# Mutating a nanobody against a Kordia DUF4174 protein

The starting design is a 112-residue nanobody that sits against a DUF4174 domain-containing protein from Kordia, using both its CDR loops and its framework.

Target sequence: MRILCFLIAIVSAMTLQAQDFQNHQWKHRIIIVKGNDAERSSFLVQFHPTKQKELKERKIVIYAVGRTTTLINHADGENPIMFPDVKLPQKYAEMLEEDAVFEILLIGLDGGVKMRKTSTVTPQELYDKIDSMPMRRSELRKNE

Starting nanobody: EVQLVESGGGLVQAGGSLRLSCVASGITLENRLLAWYRQPPGNERDWVATIFRTEKFYADSVKGRFTVSRDNAKNTLYLQMNSLEPEDTATYYCWDIAGAIWGQGTLVTVSS

Backbone model:
Amino acid sequence: MRILCFLIAIVSAMTLQAQDFQNHQWKHRIIIVKGNDAERSSFLVQFHPTKQKELKERKIVIYAVGRTTTLINHADGENPIMFPDVKLPQKYAEMLEEDAVFEILLIGLDGGVKMRKTSTVTPQELYDKIDSMPMRRSELRKNE
Amino acid sequence: EVQLVESGGGLVQAGGSLRLSCVASGITLENRLLAWYRQPPGNERDWVATIFRTEKFYADSVKGRFTVSRDNAKNTLYLQMNSLEPEDTATYYCWDIAGAIWGQGTLVTVSS
């Protein structure tokens, strides 16, 4: 009986953690980059781990969408946490333009699309957009 | 079909050196965003180094001691690790970040 209860608790905790890593509303700002391997690589190199502090402060997670999808969580640790081969949640997949070969989305804490581009953007352009949002300004006042 | 295979790990004394290799098949590593990550025993994976074209980036803890490189002719990513410390003990993984492909890892143990 004690062993069974322990095993049930372990399985339940693992299941909850797997579901929670893609629960983003009011927790994370989401960047989605869709494109071929070269396009995604050129975009992602701009957010290499030496940028972790800037990304974490803005609660950024990145979905890199190609043949498979990787989630890169910059928000919840001192280092990026990689989740390879995940499914892009349907609600975010529906936000992408069907005909676009390359696309970048920025999704705010409220789950709304705040920026859409079919050409690459710089980290500074994304940071400036995020920093202009009411929720981000509130975060900055709290940290003062 | 696409695989990354790490090798070159082992037991080494503190102050020693190792070179890790990551051989790719099914893809060409040229112009890819490639990284080394490590997982110390009982801990989460930590970023070590990244290479993209000619640009190289390092975690502060390894800067000056580790060098990442790529040999396009051999389709191989390398991590040269010098001045090894016991804190460098970990399983090391190579990773094609944009392609979402990672290897099985190679264990590095640094004894004091």

Every structure and binding effect here is computed, and nothing has been measured. Numbering runs sequentially along each chain and follows no antibody scheme.

The binder's Arg32, Leu33, Phe52 and Ala98 meet a helical stretch of the target from Asp37 to Val45. Its Trp47 and Phe57 cover the target loop from His48 to Thr50, while Tyr37, Trp95, Ile97 and Trp102 gather around the target's Met82 and Pro84. This design is the current lead until a mutant beats it.

## R32Y

In CDR1, Arg32 forms a salt bridge with the target's Asp37, and this mutant makes it tyrosine. From what the model says, R32Y likely diminishes binding. No reliable pose emerges, so the lost charge pair and the added ring are only possible causes. The starting design stays.

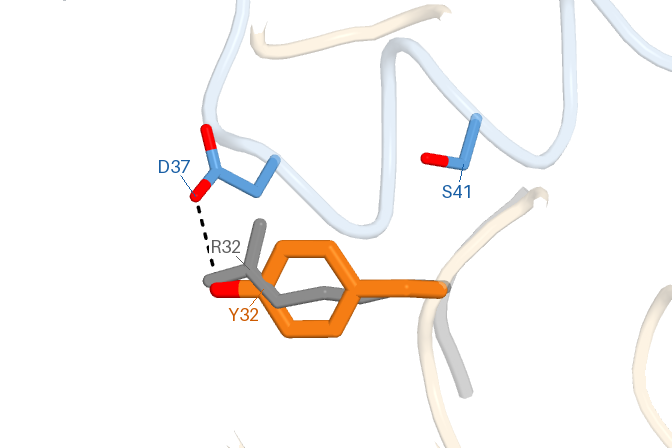
R32Y near target Asp37 and Ser41, with the old side chain gray, the new one orange and target residues blue. Only one of the repeated predictions is pictured each time, with dashes for its possible hydrogen bonds; the text counts only contacts that most of the models share.

## F57I

Phe57 in CDR2 rests against the target's His48, and isoleucine replaces its ring with a branched hydrocarbon. The predicted effect, judged against the current lead, is a reduction in binding. The mutant's placement is uncertain, but a flat ring may suit histidine better. Phe57 is retained.

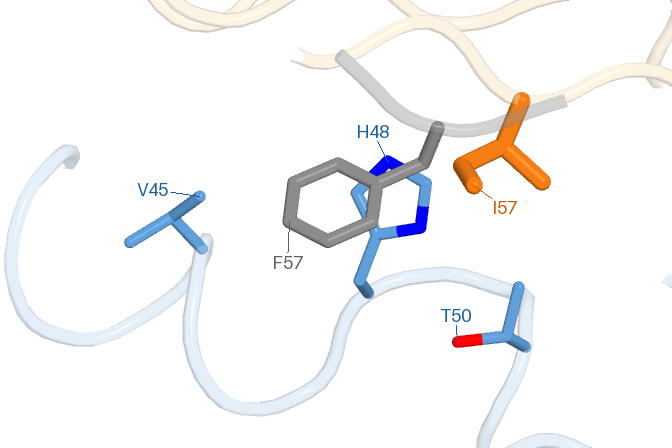
F57I beside target Val45, His48 and Thr50.

## F52T and W95F

Both mutations shrink an aromatic residue: CDR2's Phe52 lies on target Ser41, Ser42 and Val45, and CDR3's Trp95 on Met82 and Pro84. Under this pair, computed affinity goes down, so neither is kept. Lost packing area is plausible, though there is no dependable structure and the blame cannot be divided.

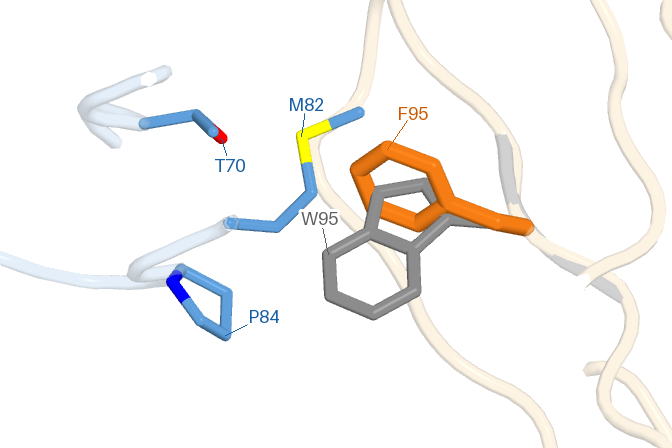
W95F laid onto the earlier design's pose, with target Thr70, Met82 and Pro84.

## R32N and A98G

Arg32, the partner of target Asp37, becomes a neutral asparagine. Ala98 in CDR3, which touches target Arg40 and Ser41 and hydrogen-bonds to Arg40 through its backbone, becomes glycine. The model's binding call is an improvement, making this double mutant the current lead.

Asn32 only grazes target Asp37, Ala38 and Ser41, so the salt bridge appears dispensable here. Gly98 keeps the Arg40 bond. The backbones of binder Gly99 and Ala100 gain hydrogen bonds to target Arg67 and Thr68 respectively, while Ile97 leaves Met82. Glycine may let CDR3 settle closer, but neither mutation is tested alone.

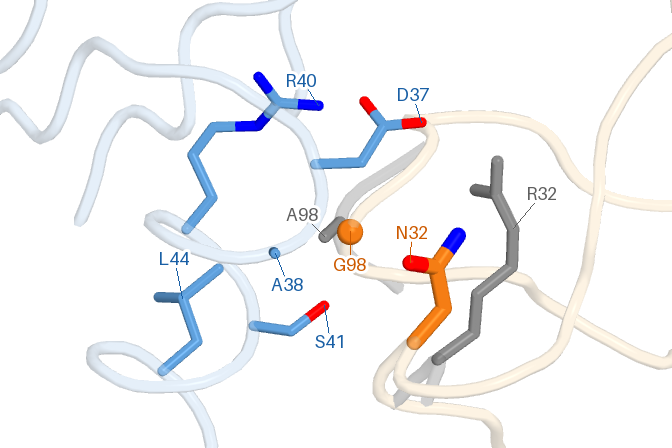
A98G and R32N with target Asp37, Ala38, Arg40, Ser41 and Leu44.

## N31D and A100D

Aspartates replace CDR1's Asn31, which brushes target Ser41, and CDR3's Ala100, whose backbone bonds to Thr68. In the computational screen, the pair is predicted to weaken binding, and it is dropped.

Asp31 makes no lasting contact. Asp100 lies against target Arg67 and Thr68, hydrogen-bonding to Thr68 and the Arg67 backbone. These contacts look helpful and don't explain the result, although stripping water from a new charge could carry a cost.

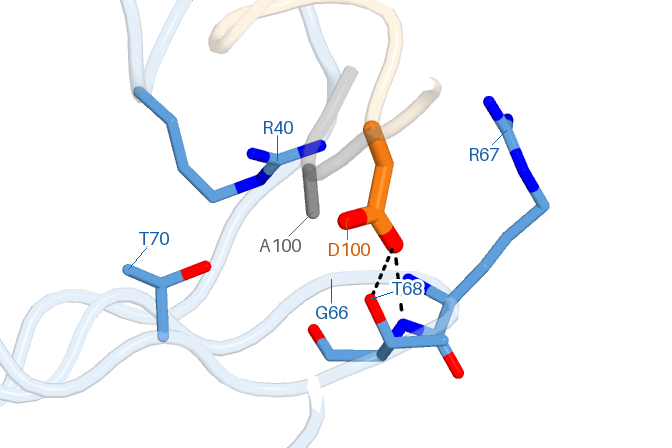
A100D among target Arg40, Gly66, Arg67, Thr68 and Thr70.

## F52V

Here Phe52 alone changes, putting valine where the ring covers target Ser41, Ser42 and Val45. Should F52V be adopted, the target is expected to be held far more weakly. The model cannot place this mutant confidently. A short, branched side chain probably covers too little of the helix, which would also fit the earlier mutant containing threonine. Phe52 stays.

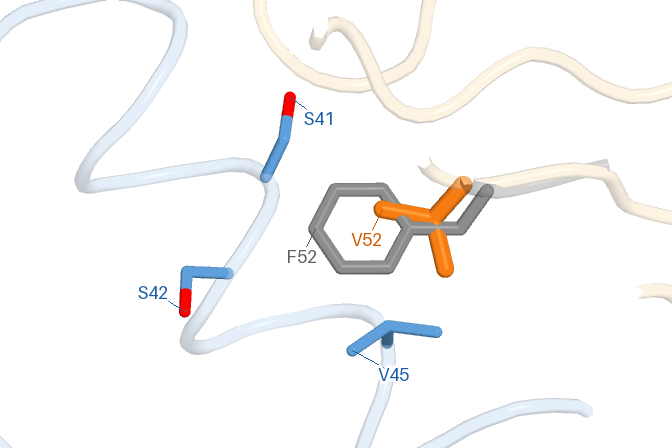
F52V next to target Ser41, Ser42 and Val45.

## L33F

CDR1's Leu33 nestles against target Ser41, Leu44 and Val45, with a backbone hydrogen bond to Ser41. Going by the model, changing it to phenylalanine likely diminishes binding a great deal. With no trustworthy pose, crowding against the helix is only an inference. The current lead stands.

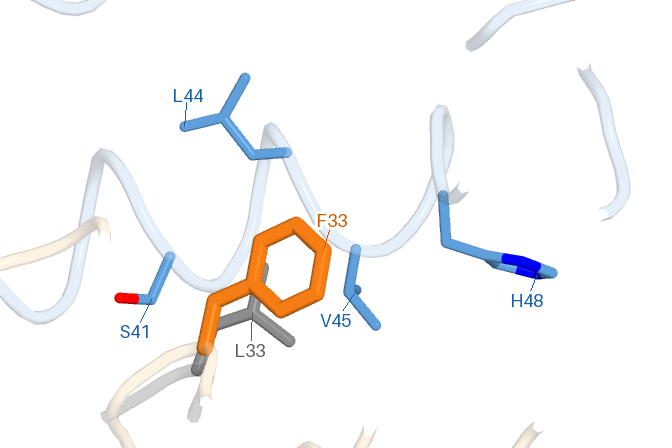
L33F with target Ser41, Leu44, Val45 and His48.

## F57Y

This mutation adds a hydroxyl to Phe57, the ring lying on target His48. Its predicted effect on binding, set against the current lead, is an improvement, and F57Y is carried forward with R32N and A98G.

Tyr57 still rests on His48, consistent with a preference for a ring over isoleucine. In CDR3, Ile97 now touches target Arg40 and takes over the backbone bond to it from Gly98. Gly98 bonds to Arg67 instead, and Ala100 loses its Thr68 bond. No new bond appears for the hydroxyl, so the source of the gain is unclear.

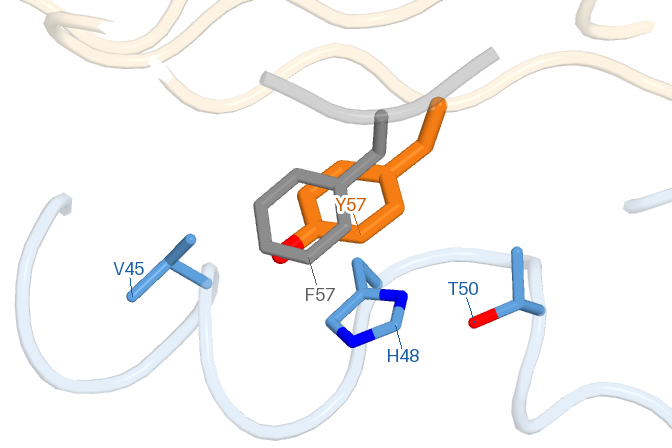
F57Y beside target Val45, His48 and Thr50.

## L33F with Tyr57 in place

In the current lead, Leu33 still touches target Ser41, Leu44 and Val45 and bonds to Ser41. Under L33F, modelled affinity goes down sharply, so the mutation is discarded. Again no convincing pose appears. The same result in both backgrounds suggests a local shortage of room.

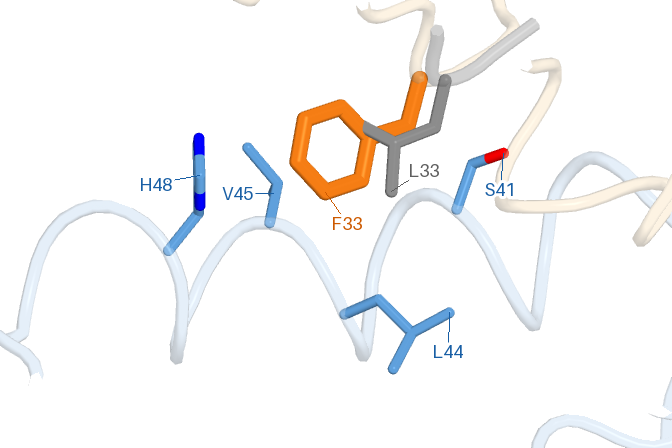
L33F near target Ser41, Leu44, Val45 and His48.

## A100G

Ala100 has no persistent target contact in the current lead, and glycine removes its methyl group. The computed binding call is about unchanged, so alanine stays.

Gly100 makes a backbone bond to target Thr68. Gly98 switches from target Arg67 back to Arg40, and Ile97 gives up its Arg40 contacts. These exchanges may roughly cancel.

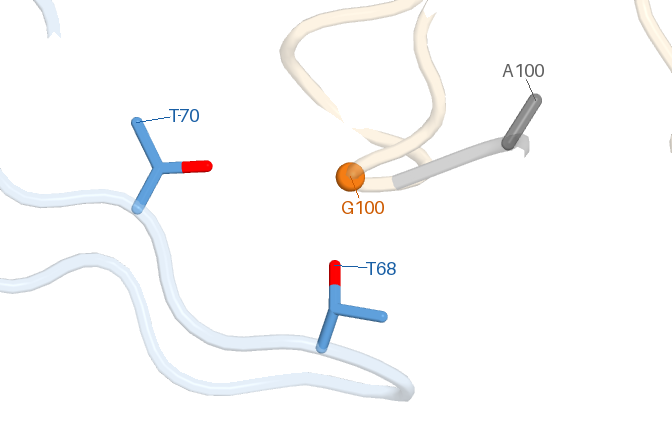
A100G with target Thr68 and Thr70, the old binder laid onto the new pose.

## L33A

This mutation trims Leu33, which lies against target Ser41, Leu44 and Val45, to a methyl group. The screen predicts that it strengthens binding greatly, and L33A joins the current lead.

Ala33 keeps the packing and backbone bond at Ser41 but lets go of Leu44 and Val45, and the pose shifts. Binder Arg45 reaches target Pro84, and Trp95 reaches Ile72. Gly98 trades Arg67 for Arg40, which Ile97 releases. Leucine may have been propping the surfaces apart, which would also explain the response to the larger phenylalanine. Giving up local contacts can allow a better overall fit.

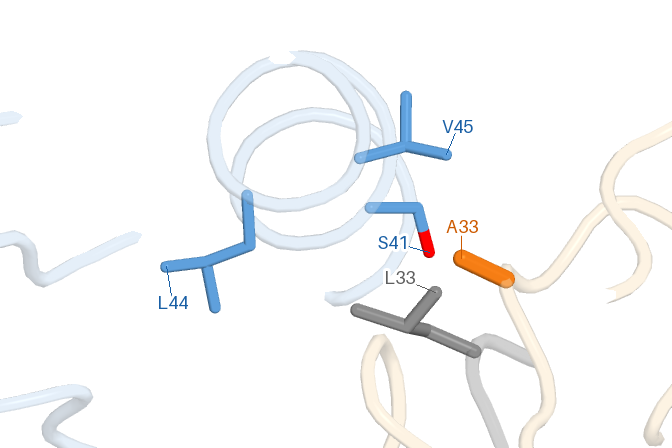
L33A facing target Ser41, Leu44 and Val45.

## A100Y

Ala100 now tucks against target Arg40, Gly66 and Arg67 and pairs backbone to backbone with Thr68, a strand residue. Should tyrosine be adopted here, the predicted hold on the target is far weaker. The bound geometry is unresolved, but a spot that accepts alanine or glycine may lack space for a ring. Ala100 remains.

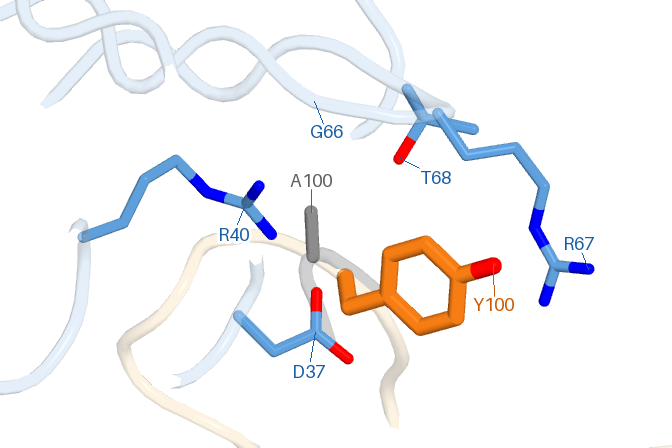
A100Y with target Asp37, Arg40, Gly66, Arg67 and Thr68.

## G98Y

Tyrosine replaces Gly98, whose backbone bonds to target Arg40. The model says this likely diminishes binding severely, and it offers no firm pose. Bulk may collide with the helix or disturb the turn of CDR3, so glycine is kept.

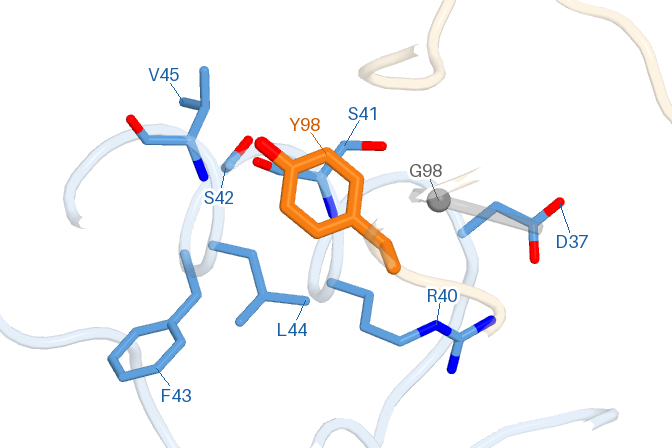
G98Y laid onto the earlier design's pose, with target Asp37 and Arg40 through Val45.

## W95F

Trp95 now spans target Thr70, Ile72 and Met82, and this time it becomes phenylalanine on its own. The computed effect relative to the current lead is a large reduction in binding.

Phe95 only skims Thr70 and Met82. Binder Val2 and Ala100 also lose their packing against target Arg67, and Arg45 parts from Met82. The broader indole seems necessary to fill this patch and steady the wider interface, and it stays.

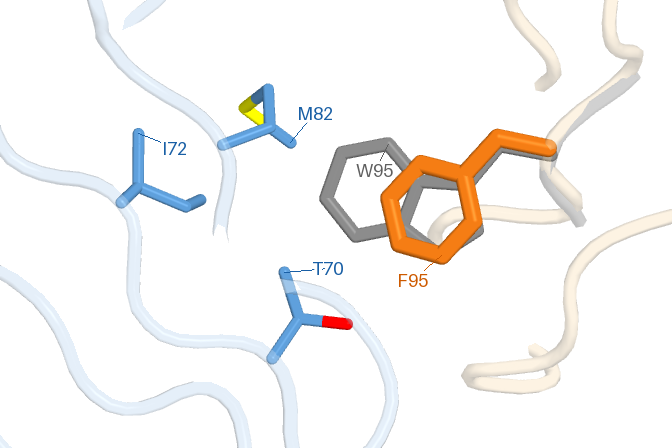
W95F against target Thr70, Ile72 and Met82.

## G99Q

Gly99 in CDR3 bonds through its backbone to target Arg67. With glutamine there, predicted affinity falls steeply, and the current lead is unchanged. No reliable structure shows why, though the loop may need backbone angles that glycine adopts most easily.

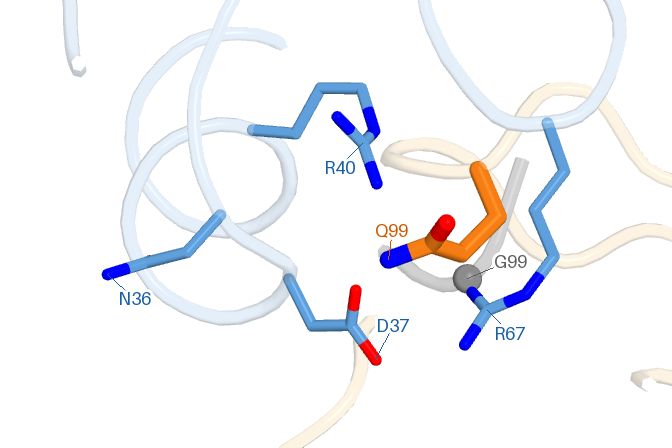
G99Q laid onto the earlier design's pose, with target Asn36, Asp37, Arg40 and Arg67.

## I27L and A33I

Both mutations fall in CDR1, where Ile27 lightly contacts target Asp37 and Arg67, and Ala33 touches and bonds to Ser41. The predicted call is much weaker binding, so neither is adopted. The pose is uncertain. Renewed bulk at position 33 fits the earlier pattern, but I27L could also contribute.

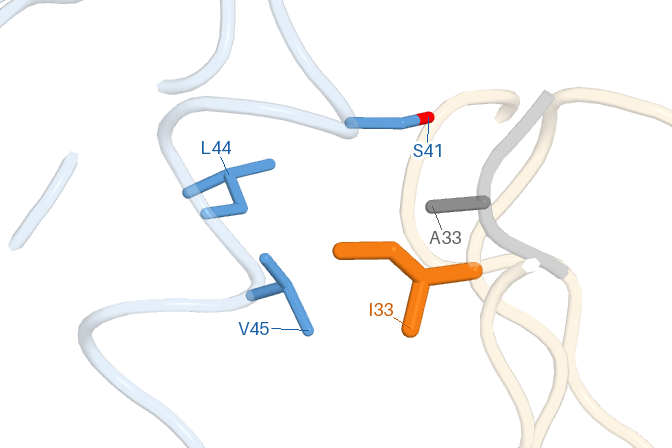
A33I facing target Ser41, Leu44 and Val45.

## The resulting design: R32N, L33A, F57Y and A98G

The best design overall carries these four mutations. It is predicted to bind far better than the start, with a confidently modelled interface.

Final nanobody: EVQLVESGGGLVQAGGSLRLSCVASGITLENNALAWYRQPPGNERDWVATIFRTEKYYADSVKGRFTVSRDNAKNTLYLQMNSLEPEDTATYYCWDIGGAIWGQGTLVTVSS

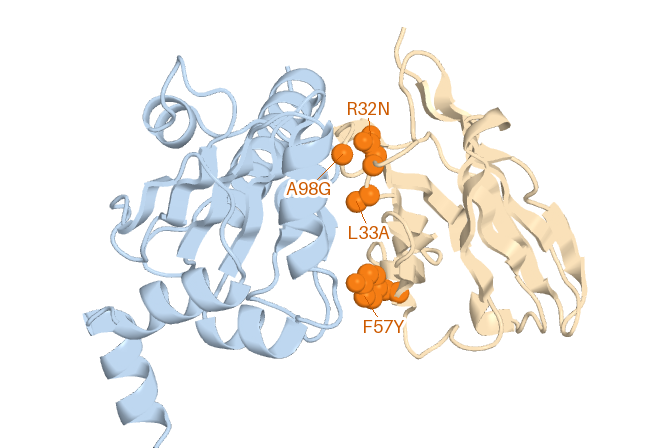
The whole final complex, with the target pale blue, the binder pale orange and side chains that differ from the start as orange spheres.

## What this target wants from a binder

The predictions favor aromatic side chains at the main packing sites: Phe52 on the target helix, Tyr57 on His48, and Trp95 across Thr70, Ile72 and Met82. The framework extends that surface, with Trp47 on target Pro49 and Thr50, and Tyr37, Arg45 and Trp102 around Met82, although these positions are untested by mutation.

They also favor small residues where the binder's backbone makes the hydrogen bonds: Ala33 at target Ser41, Gly98 at Arg40, Gly99 at Arg67 and Ala100 at Thr68. A salt bridge to target Asp37 appears optional. For predicted affinity, avoid adding bulk at binder positions 33 and 98 to 100, removing the rings at 52 and 57, or shrinking Trp95.